# Swapping side chains on a minibinder against a Rho-binding antiterminator

The surface this binder covers is a patchwork of strands, helices and loops, where aromatic and aliphatic side chains sit among charged and polar ones. It belongs to the Rho-binding antiterminator from Chromatiaceae, and the sequence here may be one domain of that protein.

Target sequence: MPDYIPINCNFHDQLEALATLRKQCHIFYQTMDGKIIETLDTITDIYTKNQEEFTVLGSGEIIRLDRLLEVDGQSYLEMKTSGDS

Starting 64-residue minibinder: SEAERIVREAESEADMERALMDLVRRVVREGLSAENRLTIDLLFLKFPHASRRLRSIAAGIYAQ

Modelled complex:
């Protein structure tokens, strides 16, 4: 897998909120080979392993958070914070 | 052209990400056109220090 790039705190907080709400989200993410996938699914869990963060979709698919491009119309950089990535 | 307009209007890396995500949404459904390829190339000329994440997004678009 590519080197992990930590996501900003606001994007992480947003994902936690969506997981709590069990909202069906429009998700764009990149596979390991860089292909972009569009799916409509819920976020069921978010966890950390070896300082990398992952989400689990309703389908059971596991995606490392730095591979998420946009969730429900919110992108990594659009959730601007004082913490740069 | 639309490519020139998009690049002219992008004034920050946040604007660049927004433009790239608009392209992602189009390219996933329609494939990569020459004009969209040019837009990406010009964005990286304007923002040569763009983050690794932005470069990863662009690589994904080129791979479509």

All structures and binding outcomes here come from computed models of the complex, not from measurements.

The binder meets the target with helices 2 and 4. Its Met21, Val24, Val28 and Ile57 lie against a patch formed by the target's Phe28, Ile36 and Leu69, while its Arg25 and Arg29 pair with the target's Glu70 and Glu38. Each design is made from, and compared with, the parent sequence, meaning the best so far. Every swap is in the binder.

## Arg25 to Asn and Val28 to His

Is a design with Arg25 to Asn and Val28 to His a stronger or weaker binder than the parent sequence? Far weaker, by prediction. On helix 2, Arg25 rests on target Phe28 and forms a salt bridge with target Glu70, while Val28 meets target Ile36. The variant has no reliable docked position. Losing both a charge and a nonpolar contact could explain this, but the effects cannot be separated.

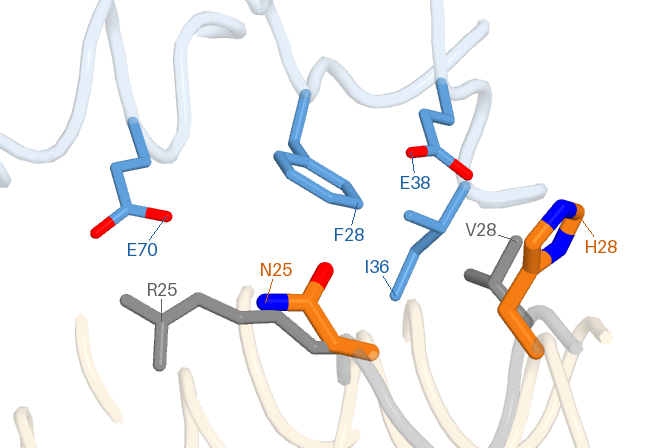
Arg25 to Asn and Val28 to His, overlaid on the parent's pose, with old side chains gray, new ones orange and target Phe28, Ile36, Glu38 and Glu70 blue. Only one of the repeated predictions is pictured each time, with dashes for its possible hydrogen bonds; the discussion ignores those that don't recur across predictions.

## Arg25 to Phe and Ile61 to Arg

Would Arg25 to Phe with Ile61 to Arg bind better or worse? Far worse, the model suggests, and its placement is uncertain. Phenylalanine cannot keep the salt bridge to target Glu70, and arginine puts a charge on helix 4 where Ile61 grazes the target's nonpolar Ile36. Either could contribute.

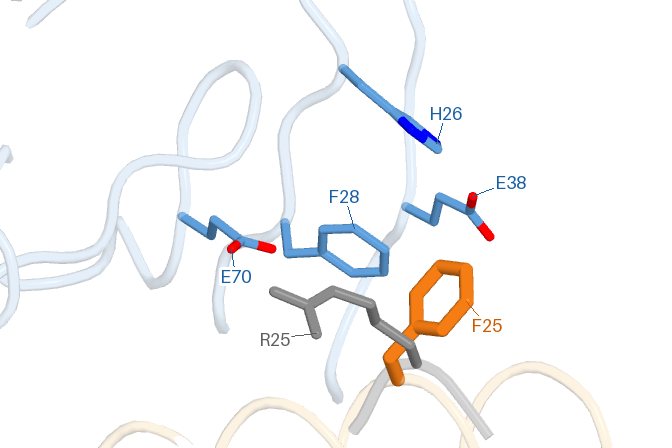
Arg25 to Phe, overlaid on the parent's pose, near target His26, Phe28, Glu38 and Glu70.

## Ser56 to Arg and Ile61 to Arg

Do Ser56 to Arg and Ile61 to Arg affect binding? They seem to: predicted binding weakens. Ser56, on helix 4, hydrogen-bonds to target Gln30. An arginine there might be repelled by the nearby target Arg67, though with a second swap and no dependable pose, this is only an inference.

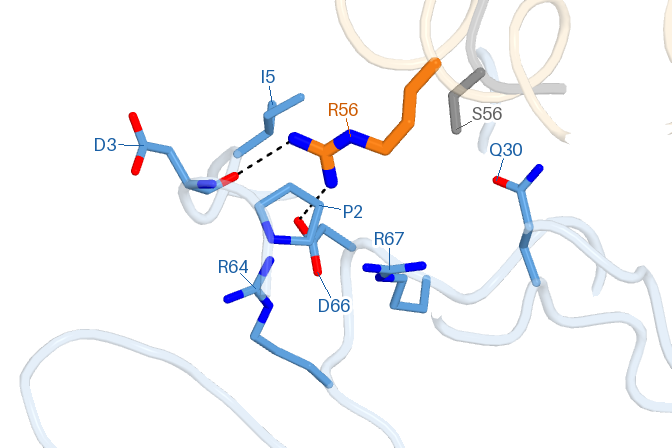
Ser56 to Arg, with target residues including Gln30, Asp66 and Arg67.

## Glu30 to Gly

Might Glu30 to Gly be expected to bind more poorly? No; binding should be similar. Neither residue at this helix 2 position keeps a steady contact with the target. The binder's Arg52 gains a hydrogen bond to the backbone of target Asp3 without evident benefit, and the swap is not kept.

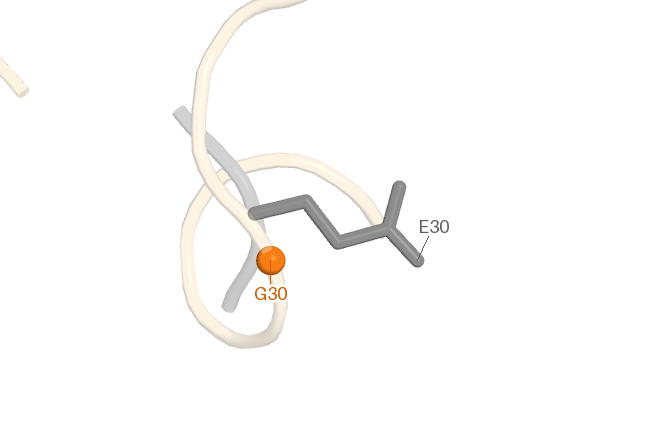
Glu30 to Gly, with no target residue near enough to draw.

## Ala14 to Gln and Gly60 to Asn

Suppose you need a binder at least as good as the parent sequence. Does Ala14 to Gln with Gly60 to Asn clear that bar? No, it is predicted to fall far short. Ala14, on helix 2, has no lasting target contact, while Gly60, on helix 4, skims target Gln30, Gly34 and Ile36. A side chain at 60 may lack room, but the paired swaps and an unresolved pose leave that open.

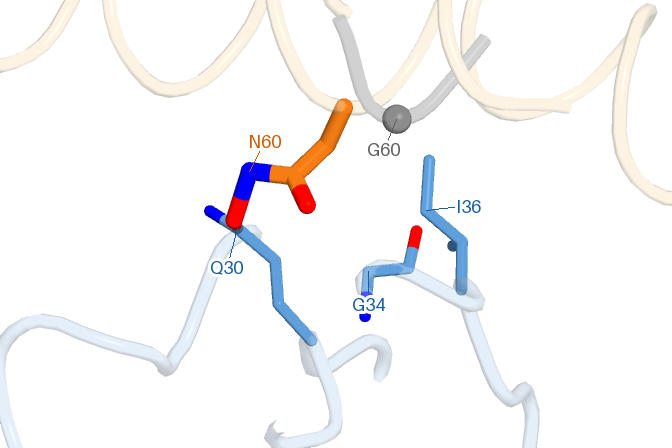
Gly60 to Asn beside target Gln30, Gly34 and Ile36.

## Ala14 to Ser

Is the Ala14 to Ser design stronger or weaker? Neither; it is modelled as about on par. Serine just brushes target Leu77, where alanine makes no steady contact. So light a touch appears to add little, and alanine stays.

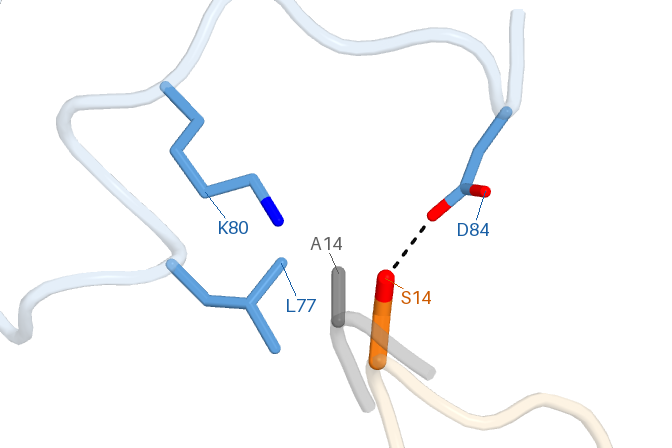
Ala14 to Ser near target Leu77, Lys80 and Asp84.

## Met21 to Phe

Would Met21 to Phe bind better or worse? Worse, according to the prediction. Met21 reaches from helix 2 to target Leu69 and Glu70, and with phenylalanine the binder cannot be placed confidently. Both residues are hydrophobic, so the flexible methionine may fit a space that a rigid ring does not.

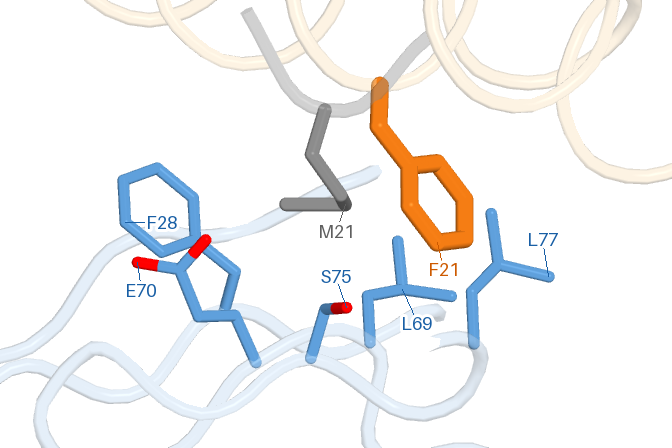
Met21 to Phe among target Phe28, Leu69, Glu70, Ser75 and Leu77.

## Val28 to Tyr

Does Val28 to Tyr change how the binder holds the target? Apparently so: computed binding weakens. The compact valine sits against target Ile36. Tyrosine may be too bulky for that spot, although the model offers no trustworthy arrangement in which to check.

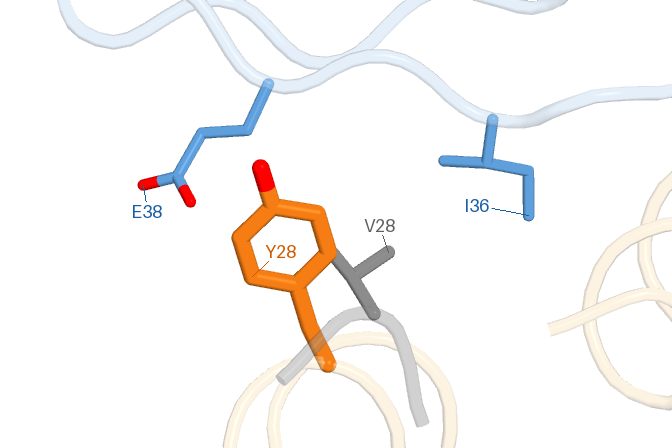
Val28 to Tyr beside target Ile36 and Glu38.

## Val28 to Tyr and Gln64 to Ser

Might Val28 to Tyr with Gln64 to Ser bind more poorly than the parent sequence? Yes, poorer binding is expected. Gln64, at the binder's tail, only grazes target Lys35 and Ile36. Shortening it does not rescue the tyrosine design, whose docking remains uncertain.

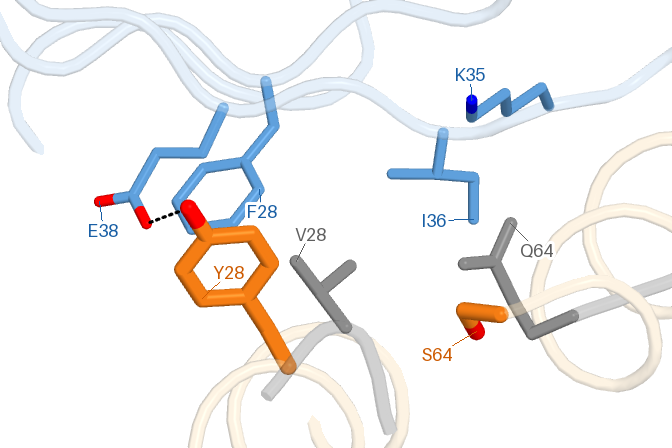
Val28 to Tyr and Gln64 to Ser, with target Phe28, Lys35, Ile36 and Glu38.

## Arg25 to Asn and Arg53 to Met

Does Arg25 to Asn with Arg53 to Met at least match the parent sequence? No, predicted binding falls far below it. Arg53, on helix 4, hydrogen-bonds to the target backbone at Asp66, Leu68 and Leu69 and leans on target Tyr76. Methionine's side chain cannot donate those bonds, and Asn25 gives up the salt bridge to target Glu70. No convincing pose emerges, and both losses may matter.

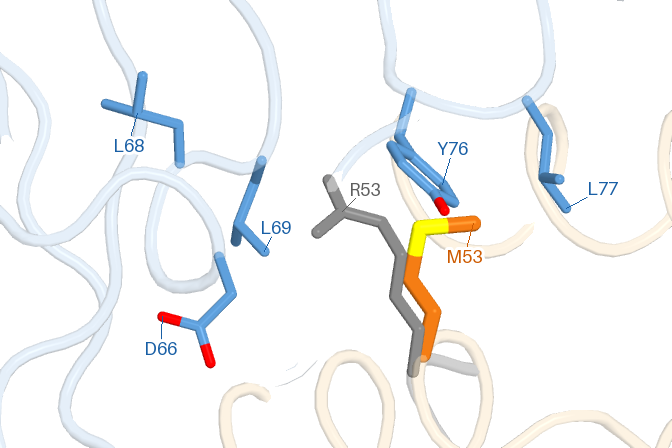
Arg53 to Met, overlaid on the parent's pose, near target Asp66, Leu68, Leu69 and Tyr76.

## Ser56 to Glu and Ile61 to Leu

Is a design with Ser56 to Glu and Ile61 to Leu stronger or weaker? Far stronger, by prediction. Glu56 keeps the backbone hydrogen bond to target Gln30 and trades serine's side-chain bond for a salt bridge with target Arg67. Leu61 settles against target Ile36, which isoleucine hardly reaches.

Packing shifts on helix 2 as well: Arg18 rests on target Glu78, Met21 reaches target Leu77, and Val28 replaces Val24 against target Phe28. Charge pairing and a closer nonpolar fit could both help, but neither swap is tested alone. This design becomes the parent sequence.

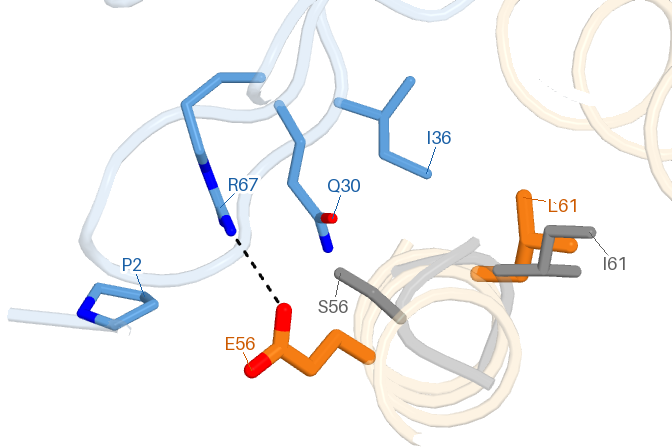
Ser56 to Glu and Ile61 to Leu, with target Pro2, Gln30, Ile36 and Arg67.

## Arg25 to Ala and Arg52 to Lys

Would Arg25 to Ala with Arg52 to Lys bind better or worse than this new parent? Worse, in the model. Ala25 still touches target Phe28 but cannot pair with target Glu70, and the binder's Met21 loses contact with both. On helix 4, Lys52 drops the salt bridge that Arg52 makes with target Asp3 in this parent. Either swap could be costly.

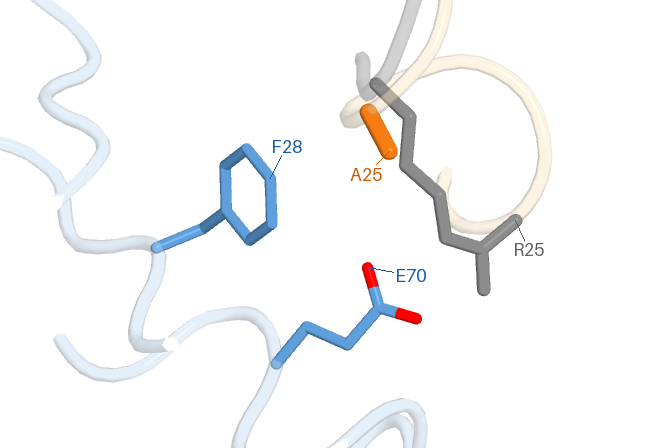
Arg25 to Ala beside target Phe28 and Glu70.

## Leu54 to Ala

Does Leu54 to Ala affect binding? It doesn't appear to in the prediction. Leu54, on helix 4, lies against target Leu77, whereas alanine only brushes target Tyr76. Other contacts come and go, so leucine's packing seems dispensable or compensated. The parent sequence stands.

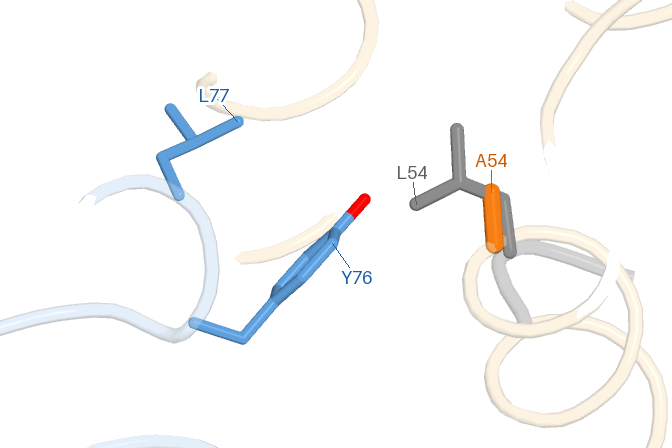
Leu54 to Ala near target Tyr76 and Leu77.

## Leu54 to Asp

Might Leu54 to Asp be expected to bind more poorly? No; it is predicted to bind better. Aspartate exchanges packing on target Leu77 for a hydrogen bond to target Tyr76. The binder's Glu17 and Met21 also close onto that tyrosine, while its Met21 and Ile57 leave Leu77. A short hydrogen-bond acceptor plausibly suits the tyrosine's hydroxyl and helps organize the packing around its ring. Asp54 joins the parent sequence.

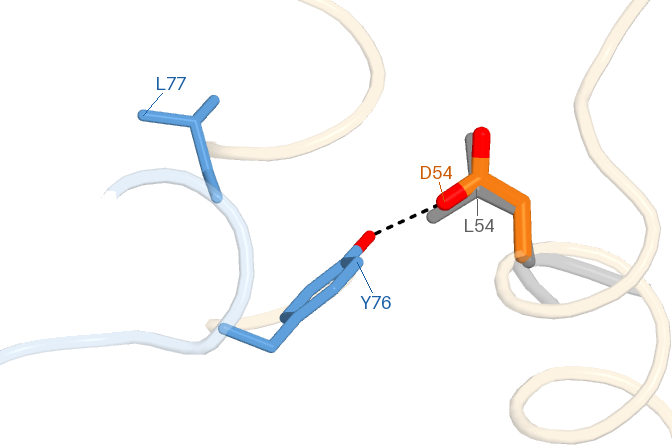
Leu54 to Asp near target Tyr76 and Leu77.

## Asp54 to Gly

If you need to match the updated parent, will Asp54 to Gly do? No, it is computed to fall far short. The hydrogen bond to target Tyr76 gives way to a glancing touch, and the neighboring binder Arg53 loses its bonds to target Gln30 and the backbone of target Arg67. Glycine may also loosen helix 4, which could explain why alanine seems better tolerated here.

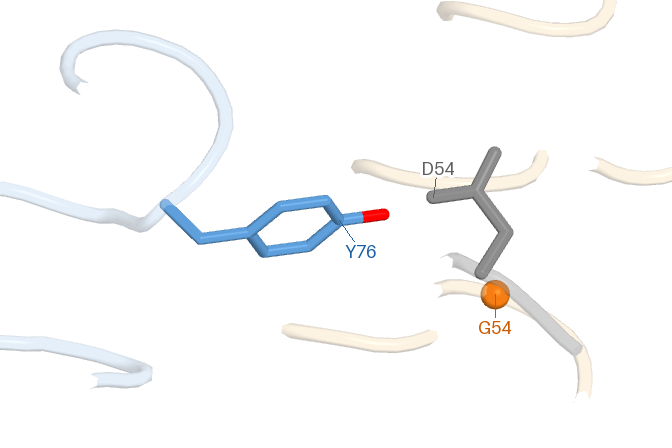
Asp54 to Gly beside target Tyr76.

## Arg25 to Asn

Is Arg25 to Asn, on its own, stronger or weaker than the parent sequence? Weaker, the model predicts. Asparagine hydrogen-bonds to target Glu70 but loses the salt bridge and the contact with target Phe28, and the binder's Met21 slips away from both residues. This single swap suggests that arginine's length and charge are useful here.

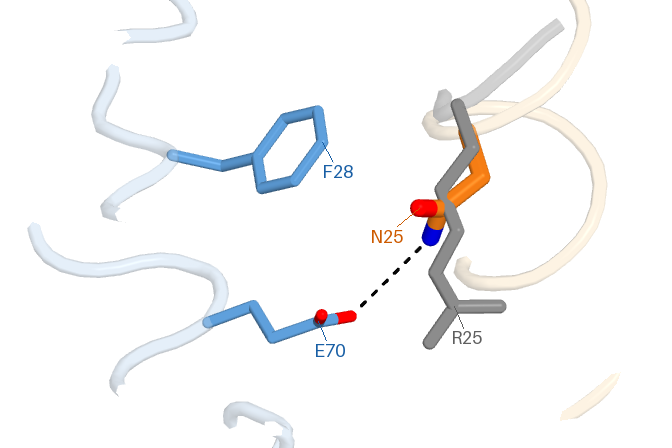
Arg25 to Asn beside target Phe28 and Glu70.

## Leu20 to Tyr

Would Leu20 to Tyr bind better or worse? Far worse, by prediction. Either residue at this helix 2 position only grazes target Tyr76. The binder's Glu17 loses its packing on that ring, while its Ile57 gains contact with target Ile36. These small changes do not explain so large a drop.

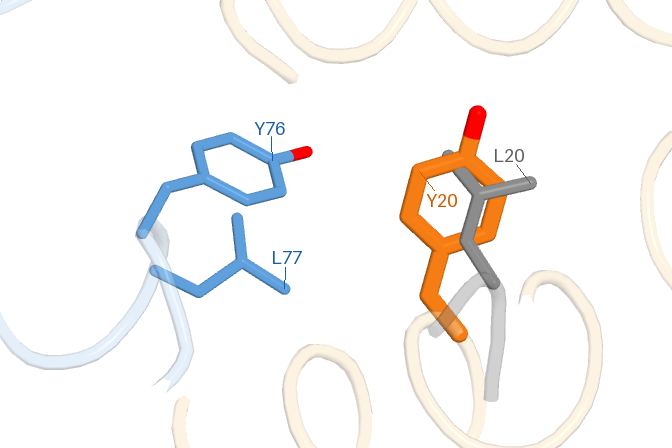
Leu20 to Tyr near target Tyr76 and Leu77.

## Arg53 to Glu and Asp54 to Gln

Do Arg53 to Glu and Asp54 to Gln make a difference? They seem to: modelled binding weakens. In this parent, Arg53 bonds to target Gln30 and the backbone of target Asp66 and Arg67, despite the latter's like charge. Glu53 rests on target Ile5 instead. Gln54 makes no steady contact, and the binder's Glu17 and Met21 come off target Tyr76. Lost hydrogen bonds at either position may be responsible.

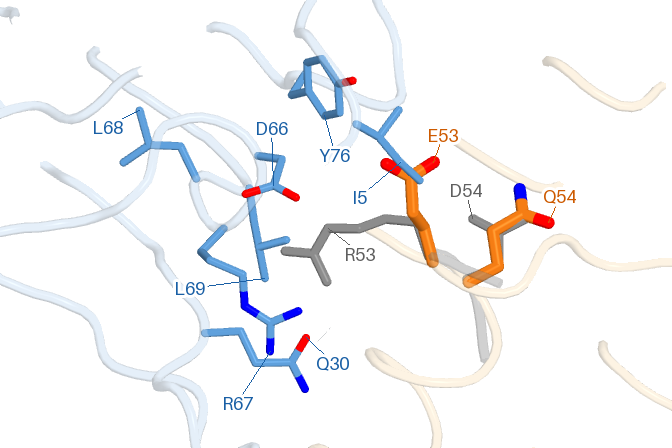
Arg53 to Glu and Asp54 to Gln, with target residues including Ile5, Gln30, Asp66, Arg67 and Tyr76.

## Glu13 to Gly and Arg52 to Leu

Might Glu13 to Gly with Arg52 to Leu bind more poorly? No; similar binding is expected. Glu13, on helix 2, scarcely reaches target Lys80, while Arg52 bonds to the backbone of target Asp3 and rests on target Ile5. Neither replacement holds a contact, suggesting that these interactions count for little. The swaps are not carried forward.

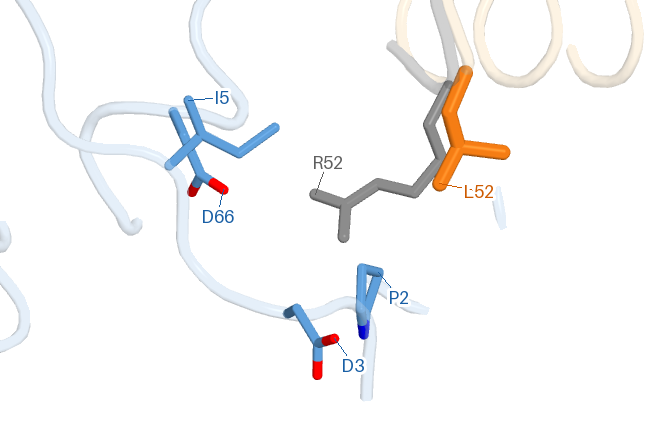
Arg52 to Leu near target Pro2, Asp3, Ile5 and Asp66.

## What this target wants from a binder

The best design of the series carries Leu54 to Asp, Ser56 to Glu and Ile61 to Leu. It is predicted to bind far better than the start, with a confidently modelled interface.

Final sequence: SEAERIVREAESEADMERALMDLVRRVVREGLSAENRLTIDLLFLKFPHASRRDREIAAGLYAQ

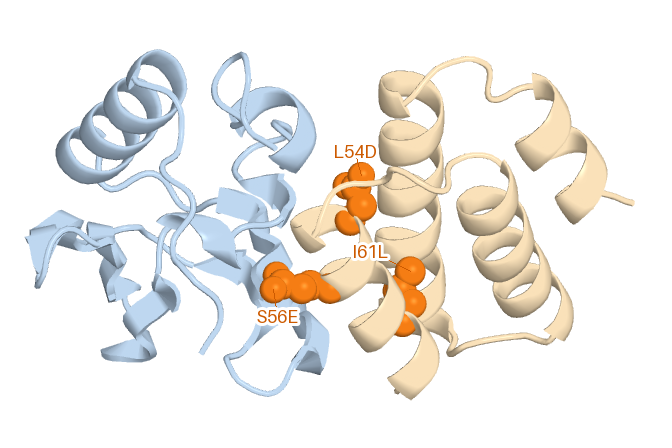
The whole final complex, with the target pale blue, the binder pale orange and side chains that differ from the start as orange spheres.

The predictions favor nonpolar side chains of moderate size over the target's Phe28, Ile36, Leu69 and Tyr76, supplied by the binder's Met21, Val24, Val28, Ile57 and Leu61. Around them, they favor matched polar partners: Arg25 for target Glu70, Arg53 for the target backbone near Asp66, Asp54 for target Tyr76, and Glu56 for target Arg67. The support for Glu56 and Leu61 applies to them as a pair.

They disfavor the aromatic swaps tried at binder positions 20, 21 and 28, glycine at 54, and a shorter, neutral residue at 25. Replacing Arg53, enlarging Gly60, or putting arginine at 56 or 61 also looks risky, though each appears only alongside another swap. Ser14, Gly30 and the pairing of Gly13 with Leu52 leave predicted binding about the same, so those positions seem to offer more freedom.